The target is a protein containing DUF1805, possibly just one domain of it: MIEKKINFKNGVVTGYEIELPKTKLILARADKGFVMCGFLNILAADKFGEAACVVKGVSTIEDLLSGKIVEVSKSAEDLGVKTEMTGMAALEKFM

The starting binder is a nanobody (VHH), numbered sequentially along its chain: QVQLQESGGGLVQPGGSLRLSCAASGTDSRLKFMGWYRQAPGKERELVASIDPDGLIAYAESVEGRFTISRDNVKNTLYLQMNSLKPEDTAMYYCRDLIRKSWGQGTQVTVSS

The two are predicted to dock like this:
Amino acid sequence: MIEKKINFKNGVVTGYEIELPKTKLILARADKGFVMCGFLNILAADKFGEAACVVKGVSTIEDLLSGKIVEVSKSAEDLGVKTEMTGMAALEKFM
Amino acid sequence: QVQLQESGGGLVQPGGSLRLSCAASGTDSRLKFMGWYRQAPGKERELVASIDPDGLIAYAESVEGRFTISRDNVKNTLYLQMNSLKPEDTAMYYCRDLIRKSWGQGTQVTVSS
Repeated sequence: MIEKKINFKNGVVTGYEIELPKTKLILARADKGFVMCGFLNILAADKFGEAACVVKGVSTIEDLLSGKIVEVSKSAEDLGVKTEMTGMAALEKFM
Repeated sequence: QVQLQESGGGLVQPGGSLRLSCAASGTDSRLKFMGWYRQAPGKERELVASIDPDGLIAYAESVEGRFTISRDNVKNTLYLQMNSLKPEDTAMYYCRDLIRKSWGQGTQVTVSS
């Protein structure tokens, strides 16, 4: 399991890579929300009021940062996150 | 279709400074989401700093406060100012376009007491 801390101007992002038998789970979180790989169920995030969003086709934490948001929970939308933003831009909104 | 070429590496004493440059060229050389990576012997490449198209910047914890990423969009050149260098900063440094998934050839930085 890999854990990395990444310093943004306005806060710290913690990234995780968890190896599964065939793939990885990849997530990056800030204070108010997180960006995750395509394993994220956005309906579950909405149910719990989590500010969450999805980047698909990722194999590293850095892929989440540069990748394009394709799904956004309601709470993440309320924080100003939209599809087509980068994961990095979303994490800045989650500070 | 971008080619990336790093320069500015070298041998420096602990506490010293170096400025790395990465020139982008090719048919579409505009800088997009860019980053500096490094790879020490026997280790995986790690992201050191990144800058997105809107100028948002992030740093690895290990270099916070010592390294500064910047870019010149007119010259299509990415920079890494490295201050207060330590022996553990010794590595091959690579420029990467994280959107096009392109790598430069690398430039060696050696910090030796």

All structures and binding outcomes here are computed predictions, not measurements.

Problem: The starting nanobody is the reference until a mutant outperforms it. How does it fare with Y59L in CDR2 and I99V in CDR3?

Solution: Predicted binding is improved, and this mutant becomes the reference. Leu59 keeps the backbone hydrogen bond that Tyr59 makes with target Asn7. The shorter Val99 gives up steady contact with target Ser66, while binder Asp52 gains contact with target Met88. Neither mutation can be credited separately.

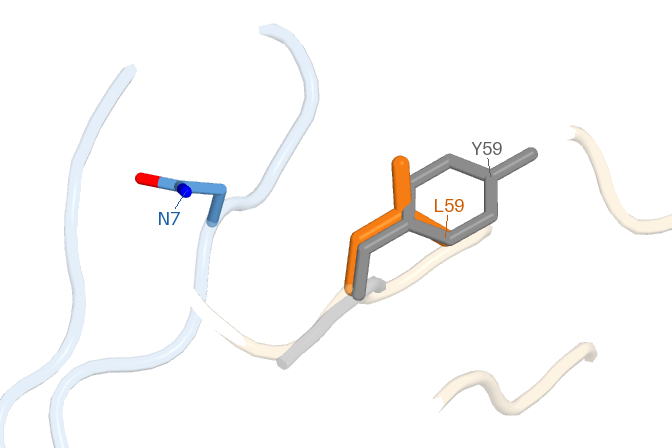
Y59L beside target Asn7, with the old side chain in gray, the new one in orange and target residues in blue. Here and below, any dashes link polar atoms that lie close in one sampled model; the description keeps to bonds found in a majority of the models.

Problem: What happens when the new CDR2 leucine becomes its isomer, L59I?

Solution: The mutant is inferior by the score, so Leu59 stays. The backbone bond to target Asn7 survives, and binder Tyr37 even gains contact with target Glu62. The contacts do not explain the decline.

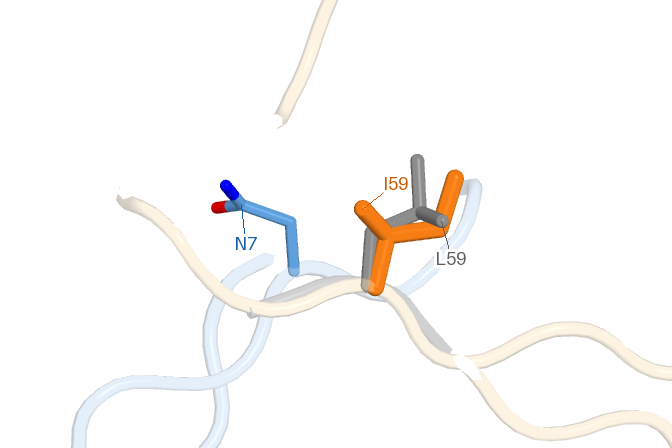
L59I with target Asn7.

Problem: How does the model judge A58S in CDR2 combined with L98I in CDR3?

Solution: The pair is strongly disfavored by the calculation. Ser58 rests against target Phe8, as alanine does. Ile98 only grazes target Glu62 and Ser66, whereas leucine sits against Ser66, and binder Asp52 loses target Met88. This mutant alone cannot show which mutation is responsible.

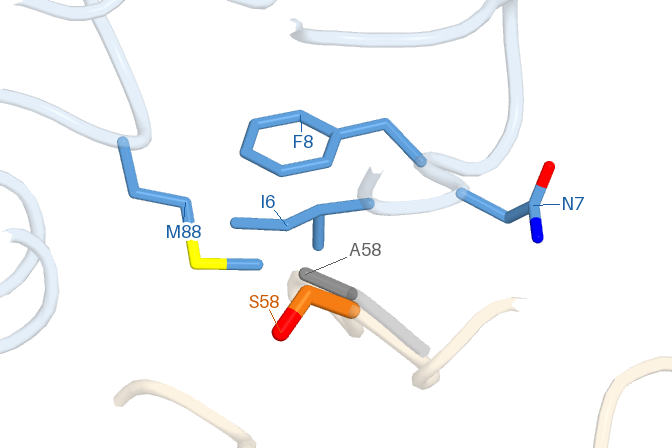
A58S with target Ile6, Asn7, Phe8 and Met88.

Problem: L56D puts a negative charge in CDR2. What is the effect?

Solution: It is predicted to be very harmful. Leu56 lies against target Met88, Ala89 and Glu92, on a helix. Aspartate forms a salt bridge with target Lys9, but loses Met88 and Ala89 and sits close to the like charge of Glu92. Repulsion and lost nonpolar contact probably outweigh the new bridge.

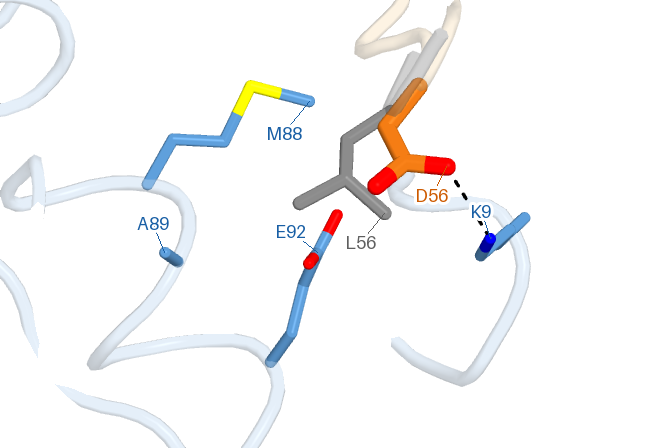
L56D with target Lys9, Met88, Ala89 and Glu92.

Problem: What follows from making D52L and L59K together in CDR2?

Solution: By the model, this mutant is far less likely to bind. In the reference, Asp52 touches target Met88 and Leu59 bonds to the backbone of target Asn7. The mutant cannot be placed reliably on the target, so there are no new contacts to interpret, and the cause could be either mutation or both.

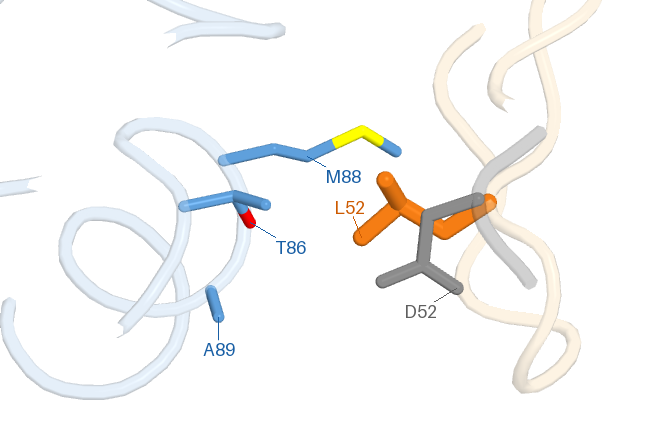
D52L with target Thr86, Met88 and Ala89.

Problem: How does the reference respond to F33L in CDR1 plus K101L in CDR3?

Solution: Predicted binding is greatly reduced. Phe33 nestles among target Leu65, Ser66, Thr86 and Met88, and Lys101 makes a salt bridge with target Asp63. The mutant removes both the ring and the charge, and no dependable binding arrangement emerges. Their separate costs cannot be read from this pair.

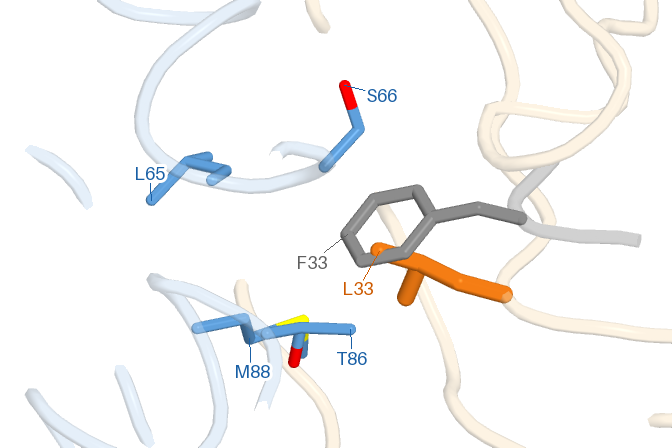
F33L with target Leu65, Ser66, Thr86 and Met88.

Problem: F33Y adds a single hydroxyl to the CDR1 ring. What does that do?

Solution: The calculation heavily disfavors it. The model no longer settles on how the nanobody docks. The site formed by target Leu65, Ser66, Thr86 and Met88 may lack room for the hydroxyl, or a partner to hydrogen-bond with it.

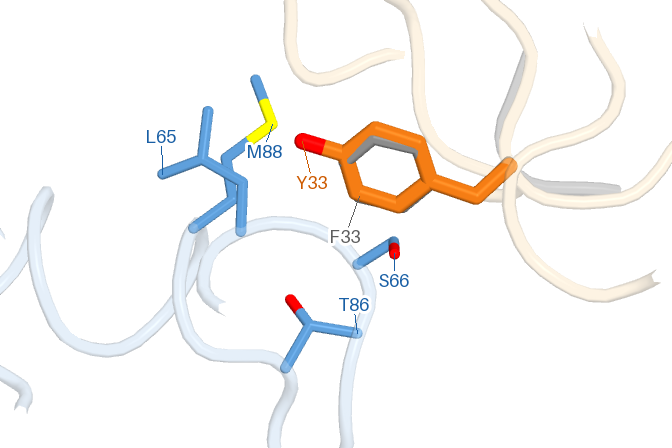
F33Y with target Leu65, Ser66, Thr86 and Met88.

Problem: What is expected of F33Q in CDR1 with D52G in CDR2?

Solution: This mutant is far inferior by the score, and its position on the target is uncertain. Both original residues touch target Met88. Glutamine puts a polar amide in place of a nonpolar ring, and glycine removes a side chain altogether. Either could undermine this patch.

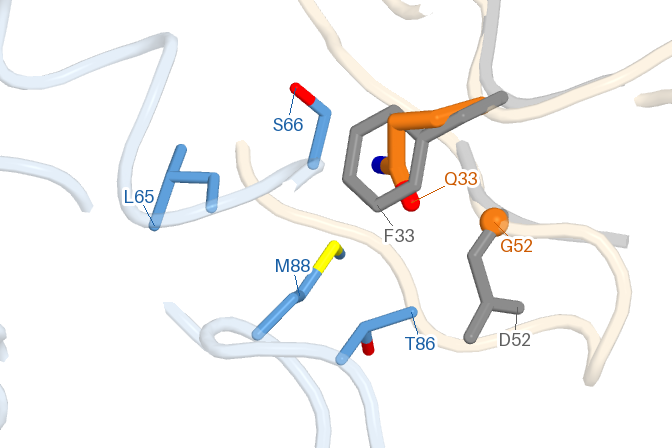
F33Q and D52G with target Leu65, Ser66, Thr86 and Met88.

Problem: Two CDR2 leucines become aromatic in L56F and L59F. How does the mutant compare?

Solution: It is much less likely to bind, according to the model. Phe56 retains target Met88 and Glu92 but loses Ala89, and binder Asp52 loses Met88. Phe59 keeps the backbone bond to target Asn7, which also gains a hydrogen bond from binder Glu64. A rigid ring at 56 may fit the helix poorly, though Phe59 could contribute to the drop.

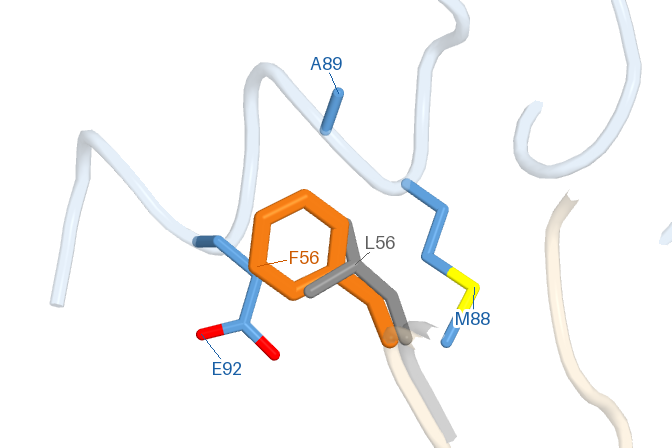
L56F with target Met88, Ala89 and Glu92.

Problem: What about L56Y and L59Q at the same positions?

Solution: Predicted binding is sharply reduced. Like phenylalanine, Tyr56 touches target Met88 and Glu92 but misses Ala89. Gln59 preserves the backbone bond to target Asn7, and binder Glu64 again adds a hydrogen bond there. The repeated pattern suggests that rings suit position 56 badly, although neither is tested alone.

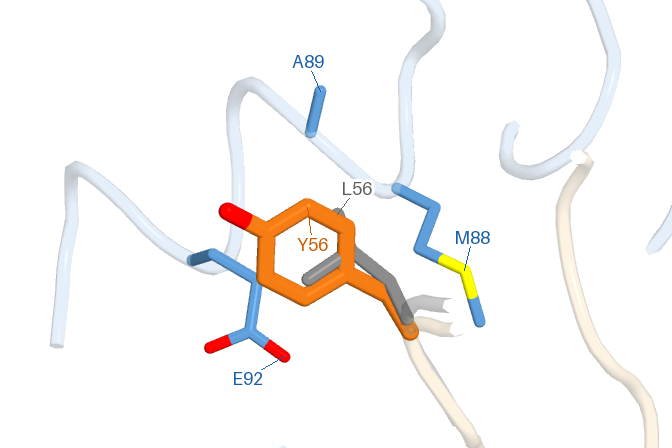
L56Y with target Met88, Ala89 and Glu92.

Problem: What does A58S do by itself?

Solution: It is predicted to be harmless, scoring about the same, and the reference is retained. Serine, also small, stays against target Phe8. Binder Asp52 loses target Met88 and binder Glu61 loses target Lys5, at little apparent cost. The earlier drop with A58S and L98I therefore points to Ile98, alone or in combination.

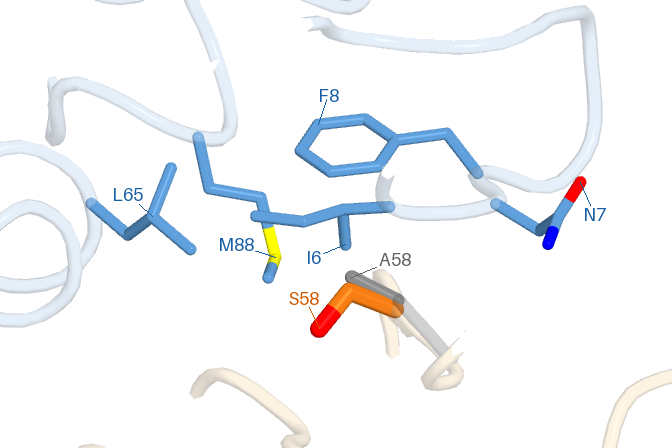
A58S with target Ile6, Asn7, Phe8, Leu65 and Met88.

Problem: How does F33Y fare when joined by I57Q in CDR2?

Solution: The combination is predicted to be severely harmful. Ile57 only brushes target Asn7, Phe8, Lys9 and Met88, and the mutant yields no trustworthy complex. F33Y alone behaves the same way, so all that can be said of Gln57 is that it provides no rescue.

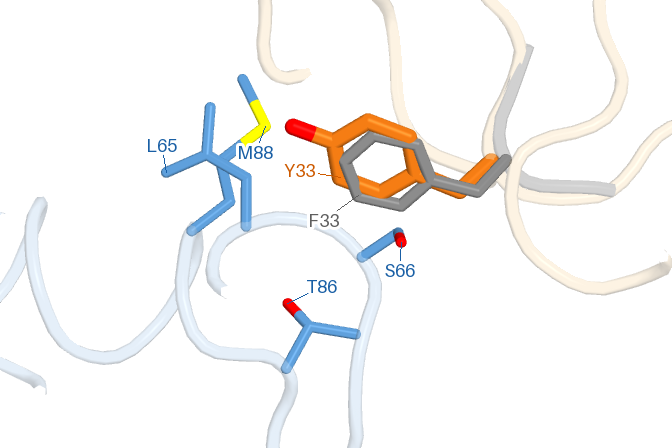
F33Y with target Leu65, Ser66, Thr86 and Met88.

Problem: What is the result of F33L with Lys101 left in place?

Solution: By the score, it is markedly inferior. Leu33 reaches target Ser66 and Met88 but no longer Leu65 or Thr86. The losses spread: binder Asp52 leaves target Met88, binder Leu56 leaves target Ala89, and binder Lys101 loses its bridge to target Asp63. The phenyl ring seems to fill the site and steady neighboring contacts in a way the smaller leucine cannot.

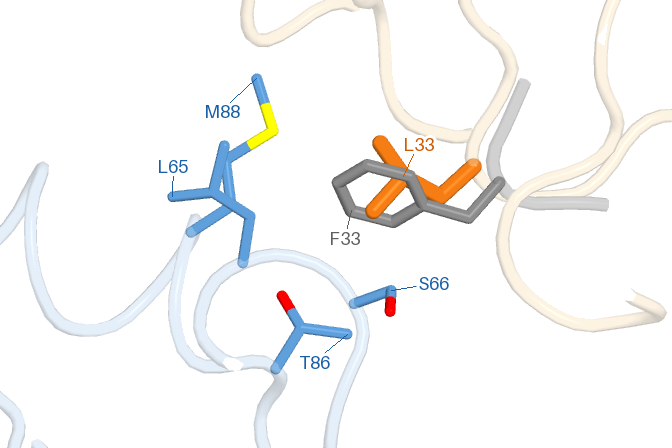
F33L with target Leu65, Ser66, Thr86 and Met88.

Problem: L56R and L59D bring opposite charges into CDR2. What does the calculation say?

Solution: It favors the mutant, which becomes the reference. Arg56 keeps leucine's contacts with target Met88, Ala89 and Glu92 and adds a salt bridge to Glu92. Asp59 maintains the backbone bond to target Asn7, while binder Glu64 loses contact there. Arginine plausibly fits because its flexible stem covers the helix and its charged tip meets the glutamate, but its share of the gain is not isolated.

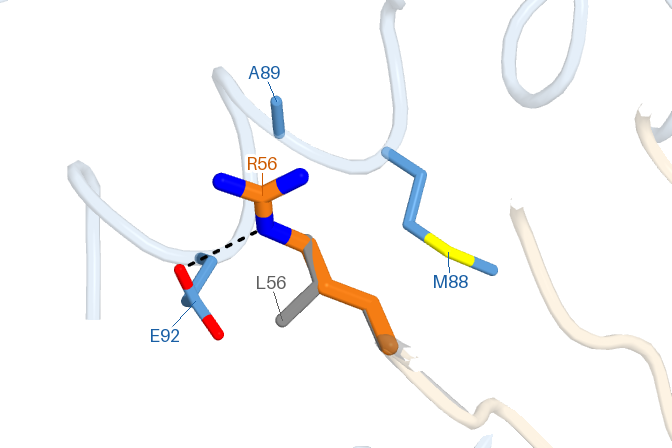
L56R with target Met88, Ala89 and Glu92.

Problem: Starting from that reference, what do R56L and D59S do?

Solution: Predicted binding is reduced, so Arg56 and Asp59 stay. Leu56 holds target Met88 and Ala89, but the salt bridge and contact with Glu92 disappear. Ser59 still bonds to the backbone of target Asn7. Binder Glu64 gains a hydrogen bond to Asn7, while binder Glu61 loses a backbone bond to target Lys5. This fits a useful role for the salt bridge without proving it.

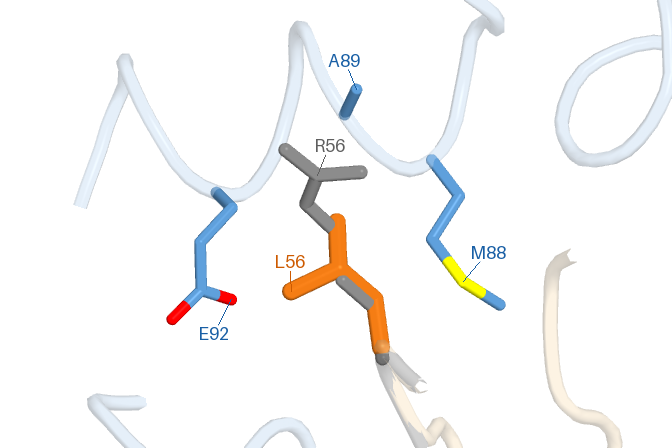
R56L with target Met88, Ala89 and Glu92.

Problem: How does the CDR2 pair S50E and R56N perform?

Solution: The model rates it far less likely to bind. The short, neutral Asn56 merely skims target Met88 and Glu92, losing Ala89 and the salt bridge. Ser50 is only loosely near target Leu65 and Met88, and Glu50 remains so while also approaching the acidic target Glu62. Both the lost reach and the added charge could hurt.

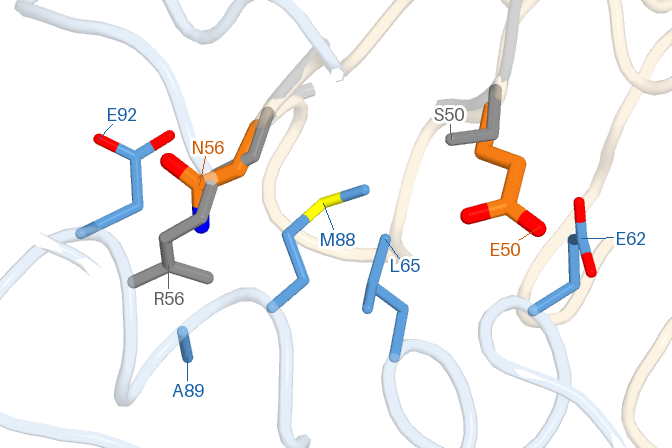
R56N and S50E with target Glu62, Leu65, Met88, Ala89 and Glu92.

Problem: L98S places a small polar residue in CDR3. What is the outcome?

Solution: It is predicted to be helpful, and the mutant becomes the reference. Ser98 has only a glancing contact with target Ser66, against which leucine rests. Binder Tyr37 gains target Glu62, and binder Lys101 loses its bridge to target Asp63. Ile98 also loosens the Ser66 contact, so that loosening cannot explain both outcomes. A small polar side chain may simply fit better beside this polar stretch of helix.

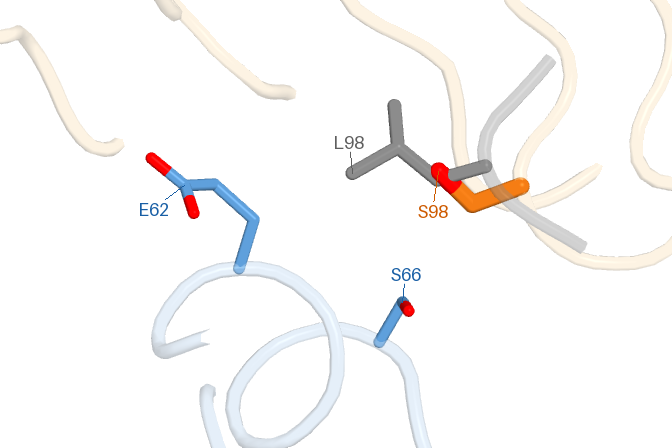
L98S with target Glu62 and Ser66.

The best design overall carries L56R, Y59D, L98S and I99V. It is far superior to the start by the score, and its interface is predicted with confidence.

Its sequence is: QVQLQESGGGLVQPGGSLRLSCAASGTDSRLKFMGWYRQAPGKERELVASIDPDGRIADAESVEGRFTISRDNVKNTLYLQMNSLKPEDTAMYYCRDSVRKSWGQGTQVTVSS

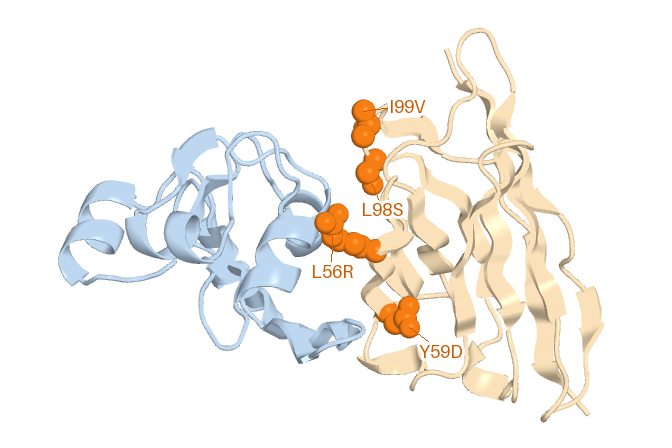
The final complex, with the target in pale blue, the binder in pale orange and the side chains that differ from the start as orange spheres.

Against this target, the predictions favor phenylalanine at binder position 33, set among target Leu65, Ser66, Thr86 and Met88, with binder Asp52 also touching Met88. At 56 they favor a long, positive side chain such as arginine, which covers target Met88 and Ala89 and pairs with Glu92.

Along the target's strand, binder Asp59 and Glu61 make backbone bonds to Asn7 and Lys5. The bond at 59 survives many side chains, though they do not all score alike. A small residue at 58, alanine or serine, suits target Phe8. Framework residues Tyr37 and Leu47 rest against target Glu62. In CDR3, serine is favored over leucine at 98, and neither a close hold on target Ser66 nor the bridge to target Asp63 appears essential.

The calculations argue against replacing Phe33, even with tyrosine or leucine, and against aspartate at 56 or isoleucine at 59. Rings or asparagine at 56, isoleucine at 98, glutamate at 50 and replacements of Asp52 also look unpromising, though that evidence comes only from paired mutations.